Interviewer: The target is an AMP-binding enzyme C-terminal domain-containing protein from Pseudomonadota: MFIPKVELAIDEIDGILESAVIGIPDQDFGEAVAALIVYEKNECTPEVEQILKLLREKISNFKVPKQIVAIDELPRNTMGKVQKNILRDSFAMLNSKSS

The starting antibody Fv, numbered sequentially along each chain, is: VH: EVKLHQSGAELVNPGASVKISCKAPGYTGPFPHIEWVKQRPGHGLEWIGEIFQGLGVINYNEKFKDKATFTADTSSNTAYMQLSSLTSDDSAVYYCAKASFAYWGQGTTVTVSS VL: DIELTQSPSSMYASLGERVTITCKASQDVDSRVNWFQQKPGKSPKTLIYHANRLMDGVPSRFSGSGSGQDYSLIISSLEFEDMGIYYCLQYQFMPFTFGGGTKLELK

Backbone model:
């Protein structure tokens, strides 16, 4: 679907090391997307609004994540895959700290 | 620059336990993720495990699951590792690290008297 | 467990020399490789993360390269302060593992 394209677009932004895009509940569409991002360790960190502005230039507006939350590292399983289920289950808590 | 501060050196008797702390002064980000590493002369470095404090995720290297216990205090941004049933093999320098091993603590030397 | 084989295990090199240290993983670790330096009696200092990204404050003479199973740390022109032990580590697959180290000594 479009989630891998959104992740690629985020990962190309200067200052972003990697991202994970997840589905979240939405009143209007039943589901929307949110992004968890990990910043580079060697550059200024772009503001969330700057990231959103860049994404609106590259992808359709409805694919732009409704919310973007920064974290230190994406959780992975023993096989090295990002554990999006953990991110979805904890999203409300993660998002409450991003302001 | 992110700096991790660990608790001081420990000299302990065999069979005892020790609790090492790892704190990131000035850290304000969500849900610190802490890695723990053991270093012994002649044995290299070994990953003990990790804790994602706010996500409720703790992963132990199988070799250490009966030796190490990770806890954390969200209010002080401090992670802890307790080592139990100490033997001479547990004498080592123990490090914490964060952000995919990008930043390291200064190390805590544990010496188990024999 | 993923085995990381560093080469060489030790070496002597002259000031200004180009130094290359290699790290071969037993499987593809998708660039989840860091390089760190450890000086005698000191804690590790990460130089390179994610295979080829330079940490802030690390001199530009350090660089990393590689993908898949094969990774390298390069010092373009060796300086006196570069003496120490260099390690690679992989954090793609648990348990995370470290290379055996490369001791770099000045001639």
């Amino acid at each position: 679907m479009f989630i891998p394209k959104v992740e690629l677009a985020i990962d190309e932004i200067d200052g972003i090391l990697e991202s994970a895009v997840i589905g979240i509940p939405d009143q209007d569409f039943g589901e929307a997307v949110a992004a968890l991002i990990v910043y580079e360790k060697n550059e200024c960190t772009p503001e969330v609004e700057q990231i959103l502005k860049l994404l609106r230039e590259k992808i359709s507006n409805f694919k732009v994540p409704k919310q973007i939350v920064a974290i230190d590292e994406l959780p992975r399983n023993t096989m090295g895959k990002v554990q999006k289920n953990i991110l979805r289950d904890s999203f409300a808590m993660l998002n409450s700290k991003s302001s | 620059e992110v700096k991790l501060h660990q608790s001081g050196a420990e000299l302990v008797n065999p069979g005892a336990s020790v609790k090492i702390s790892c704190k990131a002064p000035g850290y304000t980000g969500p849900f610190p993720h802490i890695e723990w590493v053991k270093q012994r002369p002649g044995h290299g470095l070994e990953w003990i495990g990790e804790i994602f404090q706010g996500l409720g995720v703790i992963n132990y290297n199988e070799k250490f699951k009966d030796k190490a216990t990770f806890t954390a205090d969200t209010s002080s941004n401090t992670a802890y590792m307790q080592l139990s049933s100490l033997t001479s093999d547990d004498s080592a320098v123990y490090y914490c690290a964060k952000a995919s091993f990008a930043y390291w603590g200064q190390g805590t030397t544990v010496t188990v008297s024999s | 467990d993923i085995e990381l084989t560093q080469s060489p295990s030790s070496m002597y090199a002259s000031l200004g020399e180009r130094v290359t240290i290699t790290c071969k993983a037993s499987q593809d670790v998708d660039s989840r490789v860091n390089w760190f330096q450890q000086k005698p009696g000191k804690s590790p200092k990460t130089l390179i993360y994610h295979a080829n990204r330079l940490m802030d404050g690390v001199p530009s003479r350090f660089s990393g390269s590689g993908s898949g199973q094969d990774y390298s740390l390069i010092i373009s022109s060796l300086e006196f302060e570069d003496m120490g032990i260099y390690y690679c580590l992989q954090y793609q697959f648990m348990p995370f593992t470290f290379g055996g180290g490369t001791k770099l000594e000045l001639k």

Designer: Every structure and outcome here is a computed prediction, plausible but not verified by measurement.

Interviewer: Is the VH L55H mutant predicted to bind more strongly or more weakly than the starting design?

Designer: Far more weakly. VH Leu55, in CDR-H2, rests against the target's Pro75, Ile86 and Leu94, and with histidine there is no reliable pose. A polar ring probably suits that hydrophobic patch poorly. The starting design remains the running best.

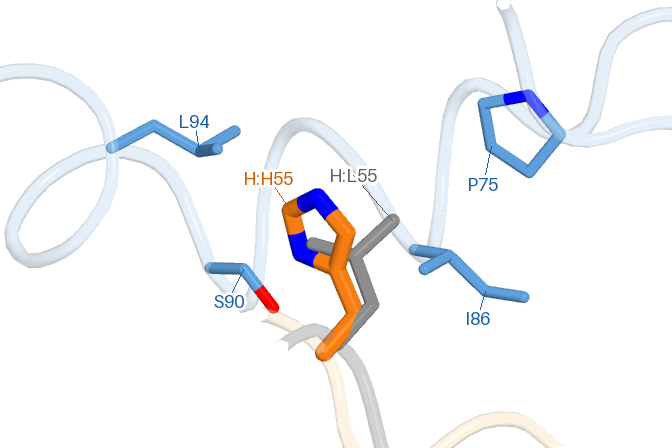
VH L55H overlaid on the earlier pose, with the old side chain gray, the new one orange, and target Pro75, Ile86, Ser90 and Leu94 blue. These views use one predicted model apiece and draw its polar contacts as dashes; a bond that most other predictions lack is treated as absent in the text.

Interviewer: Is VH A102L worse at binding than the running best?

Designer: Yes, it is predicted to be much worse. VH Ala102, in CDR-H3, sits against target Lys41. The leucine mutant cannot be placed with confidence, perhaps because the space fits a methyl group but little more.

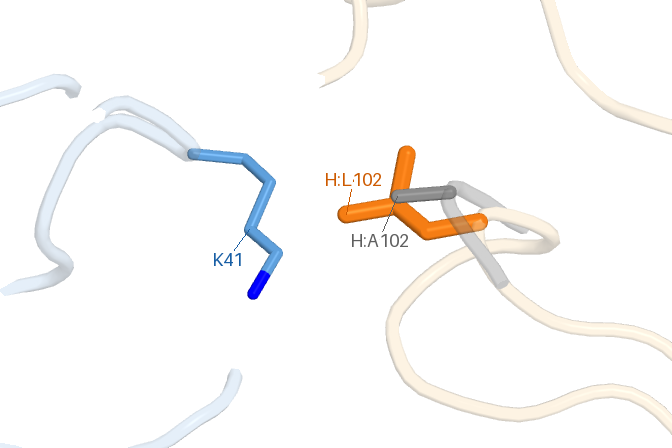
VH A102L beside target Lys41.

Interviewer: True or false: VL Y49S strengthens binding.

Designer: False; predicted binding falls sharply. VL Tyr49, a framework residue, lies against target Leu17 and Lys41 and hydrogen-bonds to the target's Glu40, Asn42 and Lys41 backbone. Serine gives no dependable complex, and may simply be too short to reach this surface.

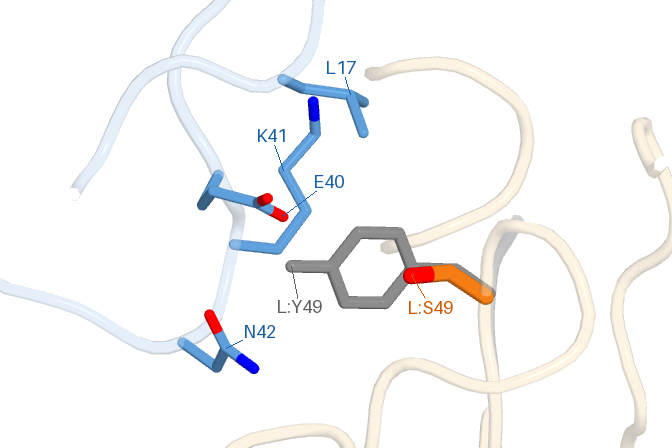
VL Y49S overlaid on the earlier pose, with target Leu17, Glu40, Lys41 and Asn42.

Interviewer: Is VH S100F deleterious to binding?

Designer: Yes, severely so in the prediction. VH Ser100, in CDR-H3, hydrogen-bonds to target Glu73. The mutant's pose is uncertain, but trading a small hydroxyl for a bulky nonpolar ring would remove that side-chain donor and could crowd the carboxylate.

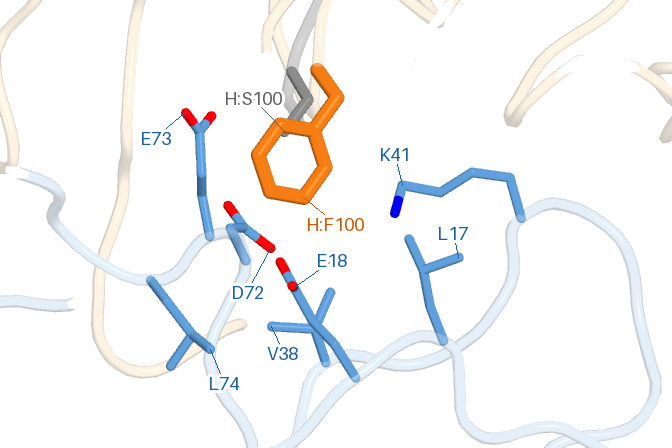
VH S100F among target residues including Asp72, Glu73 and Leu74.

Interviewer: Can you tell me whether VL Y49K together with VL H50L makes a weaker binder?

Designer: Yes, a far weaker one, as modelled. The pair removes both VL Tyr49, with its hydrogen bonds, and VL His50, which leans on target Leu17 from CDR-L2. No convincing arrangement emerges, and this mutant cannot separate the two swaps.

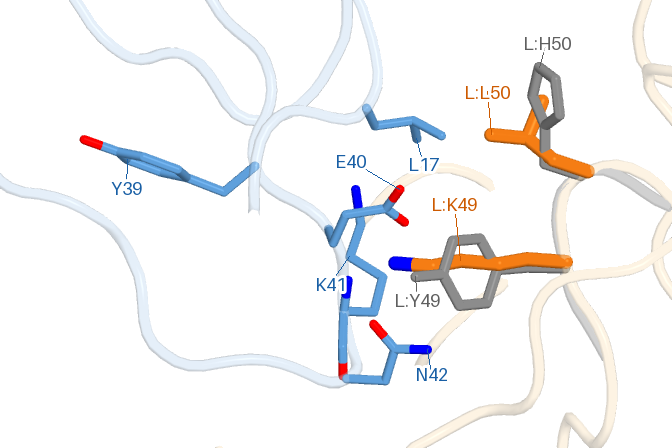
VL Y49K and H50L overlaid on the earlier pose, with target residues including Leu17, Glu40 and Lys41.

Interviewer: Does VL R32I cost us anything in binding?

Designer: Yes, a great deal of predicted binding is lost. VL Arg32, in CDR-L1, forms a salt bridge with target Glu18, although it also lies near the like-charged target Arg76. Isoleucine leaves the pose unresolved, suggesting that the bridge is worth more than relief from that repulsion. We still keep the starting design.

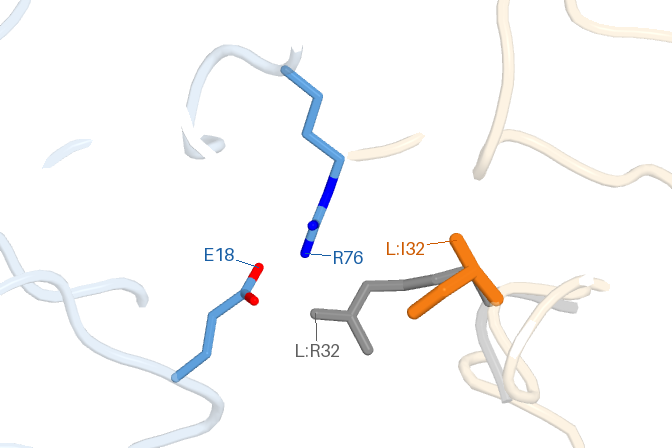
VL R32I with target Glu18 and Arg76.

Interviewer: Is VL Y91R a stronger or weaker binder than the running best?

Designer: Much stronger, by prediction, and it becomes the running best. VL Tyr91, in CDR-L3, has no consistent contact with the target, whereas arginine forms a salt bridge with target Glu73. That glutamate also stops sitting close to VH Glu35 and Glu50, so the positive charge plausibly eases an overly acidic spot.

Other contacts shift too. VH His33 exchanges its hydrogen bond to target Glu73 for a backbone one to target Asp72, VL Arg32 settles against target Arg76, and VL Asp56 gains a backbone-to-backbone hydrogen bond with target Lys41.

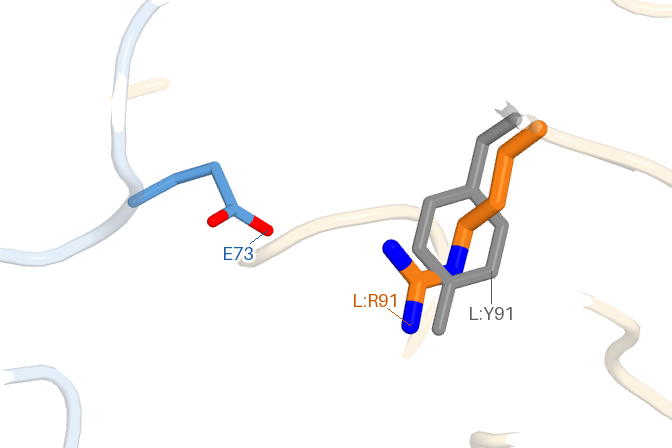
VL Y91R with target Glu73.

Interviewer: Does adding VH F31T make binding worse?

Designer: No, the predictions are comparable. In the running best, VH Phe31 of CDR-H1 touches target Leu94, and threonine does the same. The aromatic ring seems dispensable, but with no gain the swap is not kept.

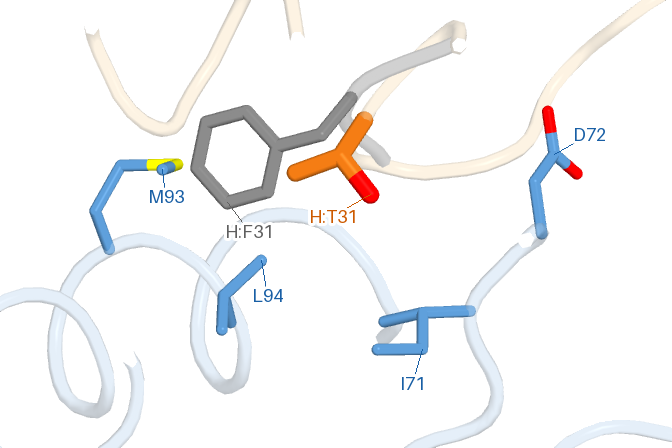
VH F31T with target Ile71, Asp72, Met93 and Leu94.

Interviewer: True or false: VH F52L strengthens binding.

Designer: False; modelled binding gets weaker. VH Phe52, in CDR-H2, spans target Glu73, Leu74 and Pro75, while leucine reaches only the proline. VH Ser100 gains a backbone hydrogen bond to target Glu73, but that glutamate loses its bridge to VL Arg91 and again lies near VH Glu35 and Glu50. The broad ring may help hold this target loop in position.

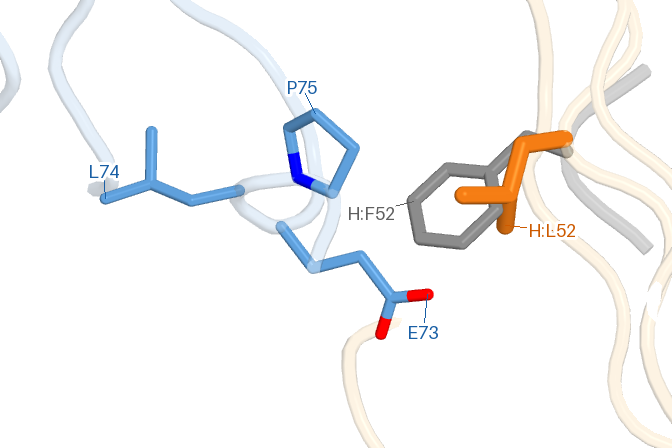
VH F52L with target Glu73, Leu74 and Pro75.

Interviewer: Is VH L55R combined with VL R32K deleterious?

Designer: Yes, the computed loss is large, with no trustworthy pose. VH Leu55 covers target Pro75 and Ile86, an unpromising place for a charge. VL Arg32 bridges to target Glu18 and lies along target Arg76; lysine keeps the charge but lacks the flat guanidinium group. Either swap, or both, could be responsible.

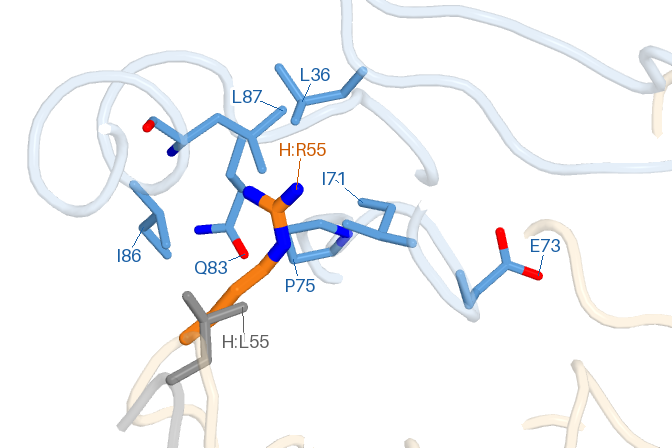
VH L55R overlaid on the earlier pose, with target residues including Pro75, Ile86 and Leu87.

Interviewer: I wonder whether VL Q92G makes this a weaker binder.

Designer: Yes, it is expected to be weaker. VL Gln92, in CDR-L3, shares a backbone-to-backbone hydrogen bond with target Gly80, which the mutant only grazes. A similar bond between VL Met94 and target Thr78 also disappears. Glycine has the same backbone groups, so I infer that its flexibility loosens the loop that aligns them.

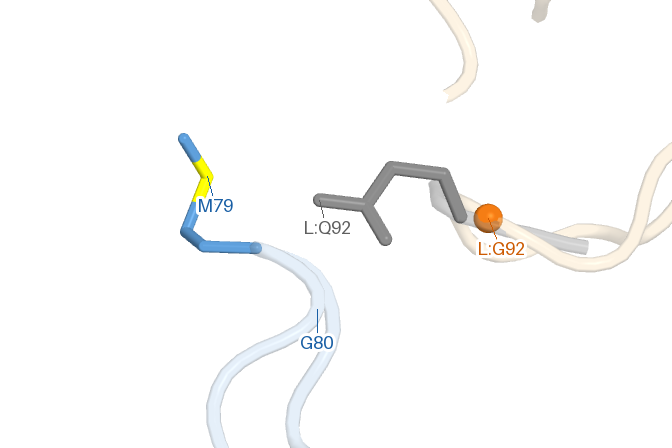
VL Q92G with target Met79 and Gly80.

Interviewer: Is there any cost to VL R32T?

Designer: Yes, a steep one in predicted binding, and the complex is no longer well defined. Threonine is polar, but short and uncharged, so it probably replaces neither arginine's salt bridge to target Glu18 nor its contact with target Arg76. That agrees with the isoleucine mutant.

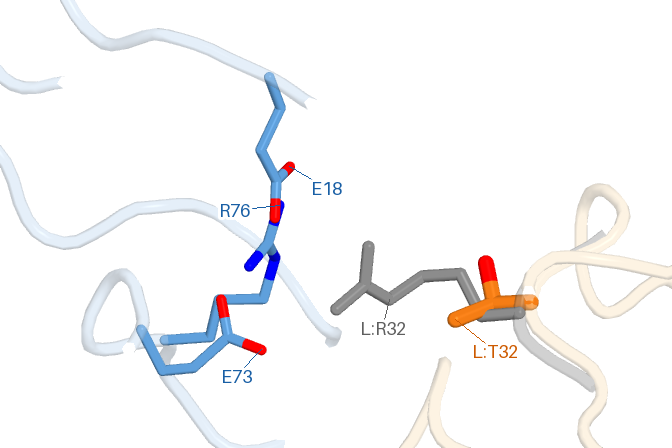
VL R32T overlaid on the earlier pose, with target Glu18, Glu73 and Arg76.

Interviewer: Is the mutant with VH Y103A and VL R32K stronger or weaker than the running best?

Designer: Far weaker in the prediction, with no settled pose. VH Tyr103, in CDR-H3, only brushes target Lys41, though it might support its own loop. Both mutants containing VL R32K fare badly, which casts suspicion on lysine as a partner for target Glu18, but neither isolates it.

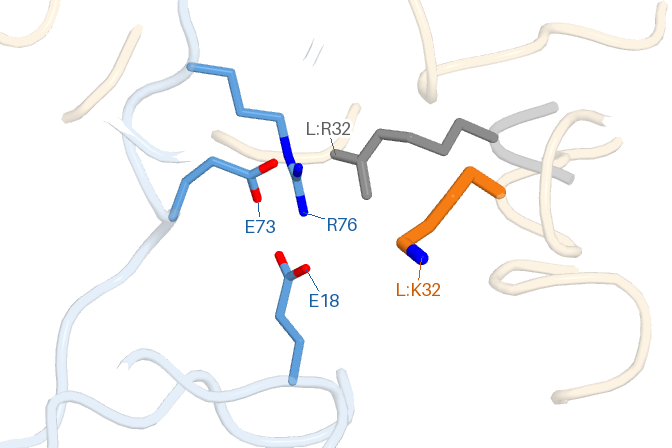
VL R32K with target Glu18, Glu73 and Arg76.

Interviewer: Is VH A102L with VL R53V worse at binding?

Designer: Yes, far worse as computed, and its placement is uncertain. Valine cannot make the salt bridge that VL Arg53, in CDR-L2, forms with target Glu40. However, VH A102L, beside target Lys41, is already very damaging alone in the starting design, so we cannot tell how much that bridge matters.

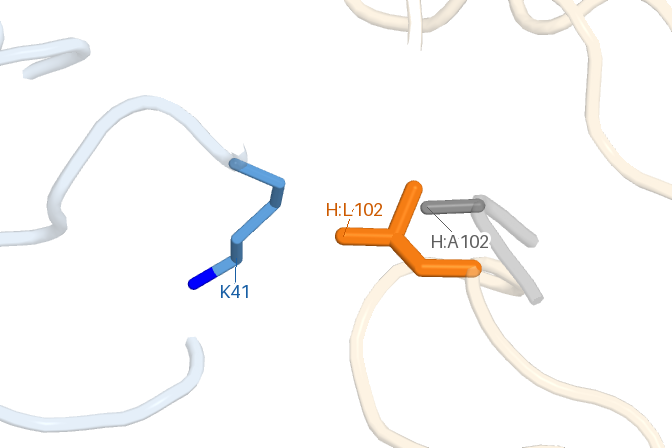
VH A102L next to target Lys41.

Interviewer: True or false: VL Y49K, without the neighbouring swap, strengthens binding.

Designer: False; predicted binding is essentially unchanged, so tyrosine stays. Lysine gives up tyrosine's hydrogen bonds and only skims target Leu17 and Glu40. Target Lys41 also loses contact with VH Ala102 and VL Met55, and its backbone bond to VL Asp56 gives way to packing. Meanwhile VH Tyr103 meets target Asn42 and hydrogen-bonds to it, which may compensate.

The earlier mutant with this lysine also carries VL H50L and lacks VL Arg91, and either difference might explain the contrast.

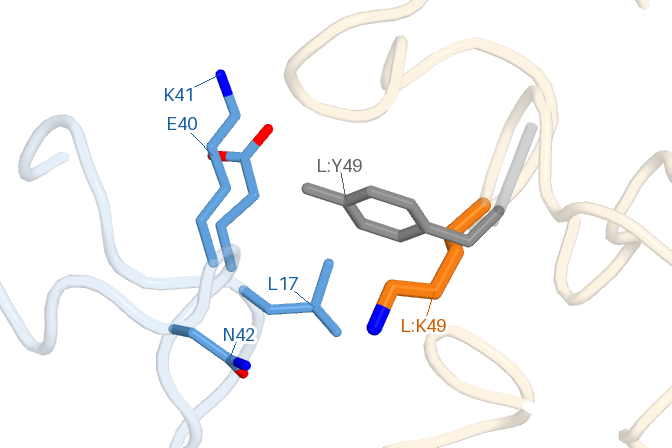
VL Y49K with target Leu17, Glu40, Lys41 and Asn42.

Interviewer: Is VH G29P together with VH A99S deleterious?

Designer: No, it is predicted to be advantageous, and both swaps join VL Y91R in the running best. VH Gly29, in CDR-H1, makes no lasting contact, whereas proline nestles against target Ala70, Ile71 and Asp72. VH Ala99, in CDR-H3, scarcely reaches target Lys41 and Asp72, whereas serine hydrogen-bonds to that aspartate. Proline offers nonpolar surface and may stiffen its loop, while a hydroxyl suits a carboxylate, but neither swap can take the credit alone.

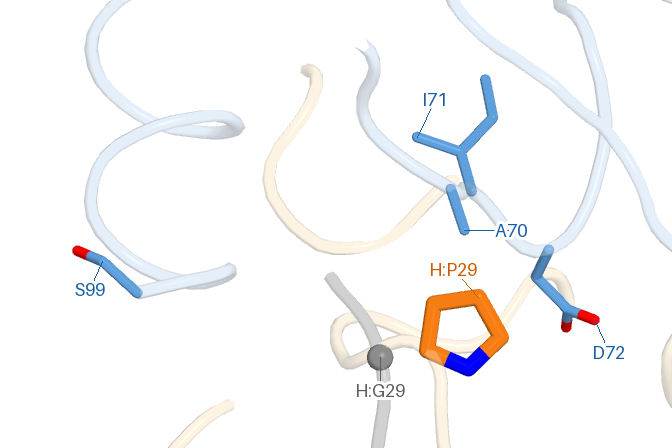
VH G29P with target residues including Ala70, Ile71 and Asp72.

Interviewer: Can you say whether VH H33Q makes that design a weaker binder?

Designer: Not weaker, just about equivalent as modelled, and it is not carried forward. Like histidine, glutamine at this CDR-H1 position lies against target Asp72 and Glu73 and makes the backbone hydrogen bond to the aspartate. VH Ser100 gains packing against target Glu73, and VL Gln92 a hydrogen bond to the backbone of target Met79.

In exchange, VL His50 leaves target Leu17 and VL Arg91 loses its salt bridge to target Glu73. That bridge alone may therefore not explain the arginine's benefit.

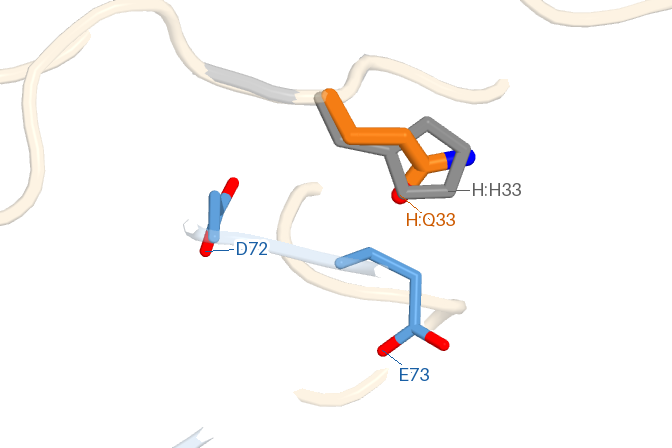
VH H33Q with target Asp72 and Glu73.

Interviewer: Which design comes out best overall?

Designer: The one carrying VL Y91R, VH G29P and VH A99S. It has a confidently modelled interface and is predicted to bind far better than the start. Its sequence is: VH: EVKLHQSGAELVNPGASVKISCKAPGYTPPFPHIEWVKQRPGHGLEWIGEIFQGLGVINYNEKFKDKATFTADTSSNTAYMQLSSLTSDDSAVYYCAKSSFAYWGQGTTVTVSS VL: DIELTQSPSSMYASLGERVTITCKASQDVDSRVNWFQQKPGKSPKTLIYHANRLMDGVPSRFSGSGSGQDYSLIISSLEFEDMGIYYCLQRQFMPFTFGGGTKLELK

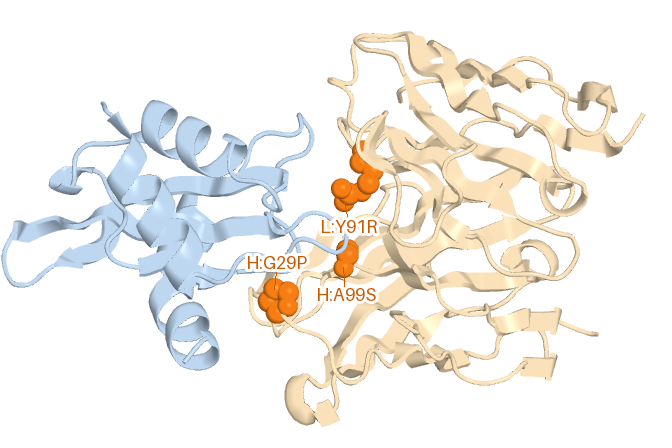
The whole final complex, with the target pale blue, the binder pale orange, and the side chains changed by VL Y91R, VH G29P and VH A99S as orange spheres.

Interviewer: What does this target want from a binder?

Designer: The predictions favor positive charges and small hydrogen-bond donors around its acidic loop. VH Lys98 and Ser99 meet target Asp72, while VL Arg91 and VH Ser100 meet target Glu73. Nonpolar contacts flank them: compact VH Pro29 by target Ala70 and Ile71, aromatic VH Phe52 across target Glu73 to Pro75, and VH Leu55 on the hydrophobic patch around target Pro75 and Leu94.

They also favor arginine at VL 32 facing target Glu18, a small residue at VH 102 beside target Lys41, and a CDR-L3 backbone held against target Thr78 and Gly80. There is some latitude for threonine at VH 31, glutamine at VH 33 and lysine at VL 49, each seen with VL Arg91 present.

The predictions argue against bulk at VH 100 or 102, polar replacements at VH 55, losing the ring at VH 52, shorter neutral residues at VL 32, glycine at VL 92 and, at least in the starting design, serine at VL 49.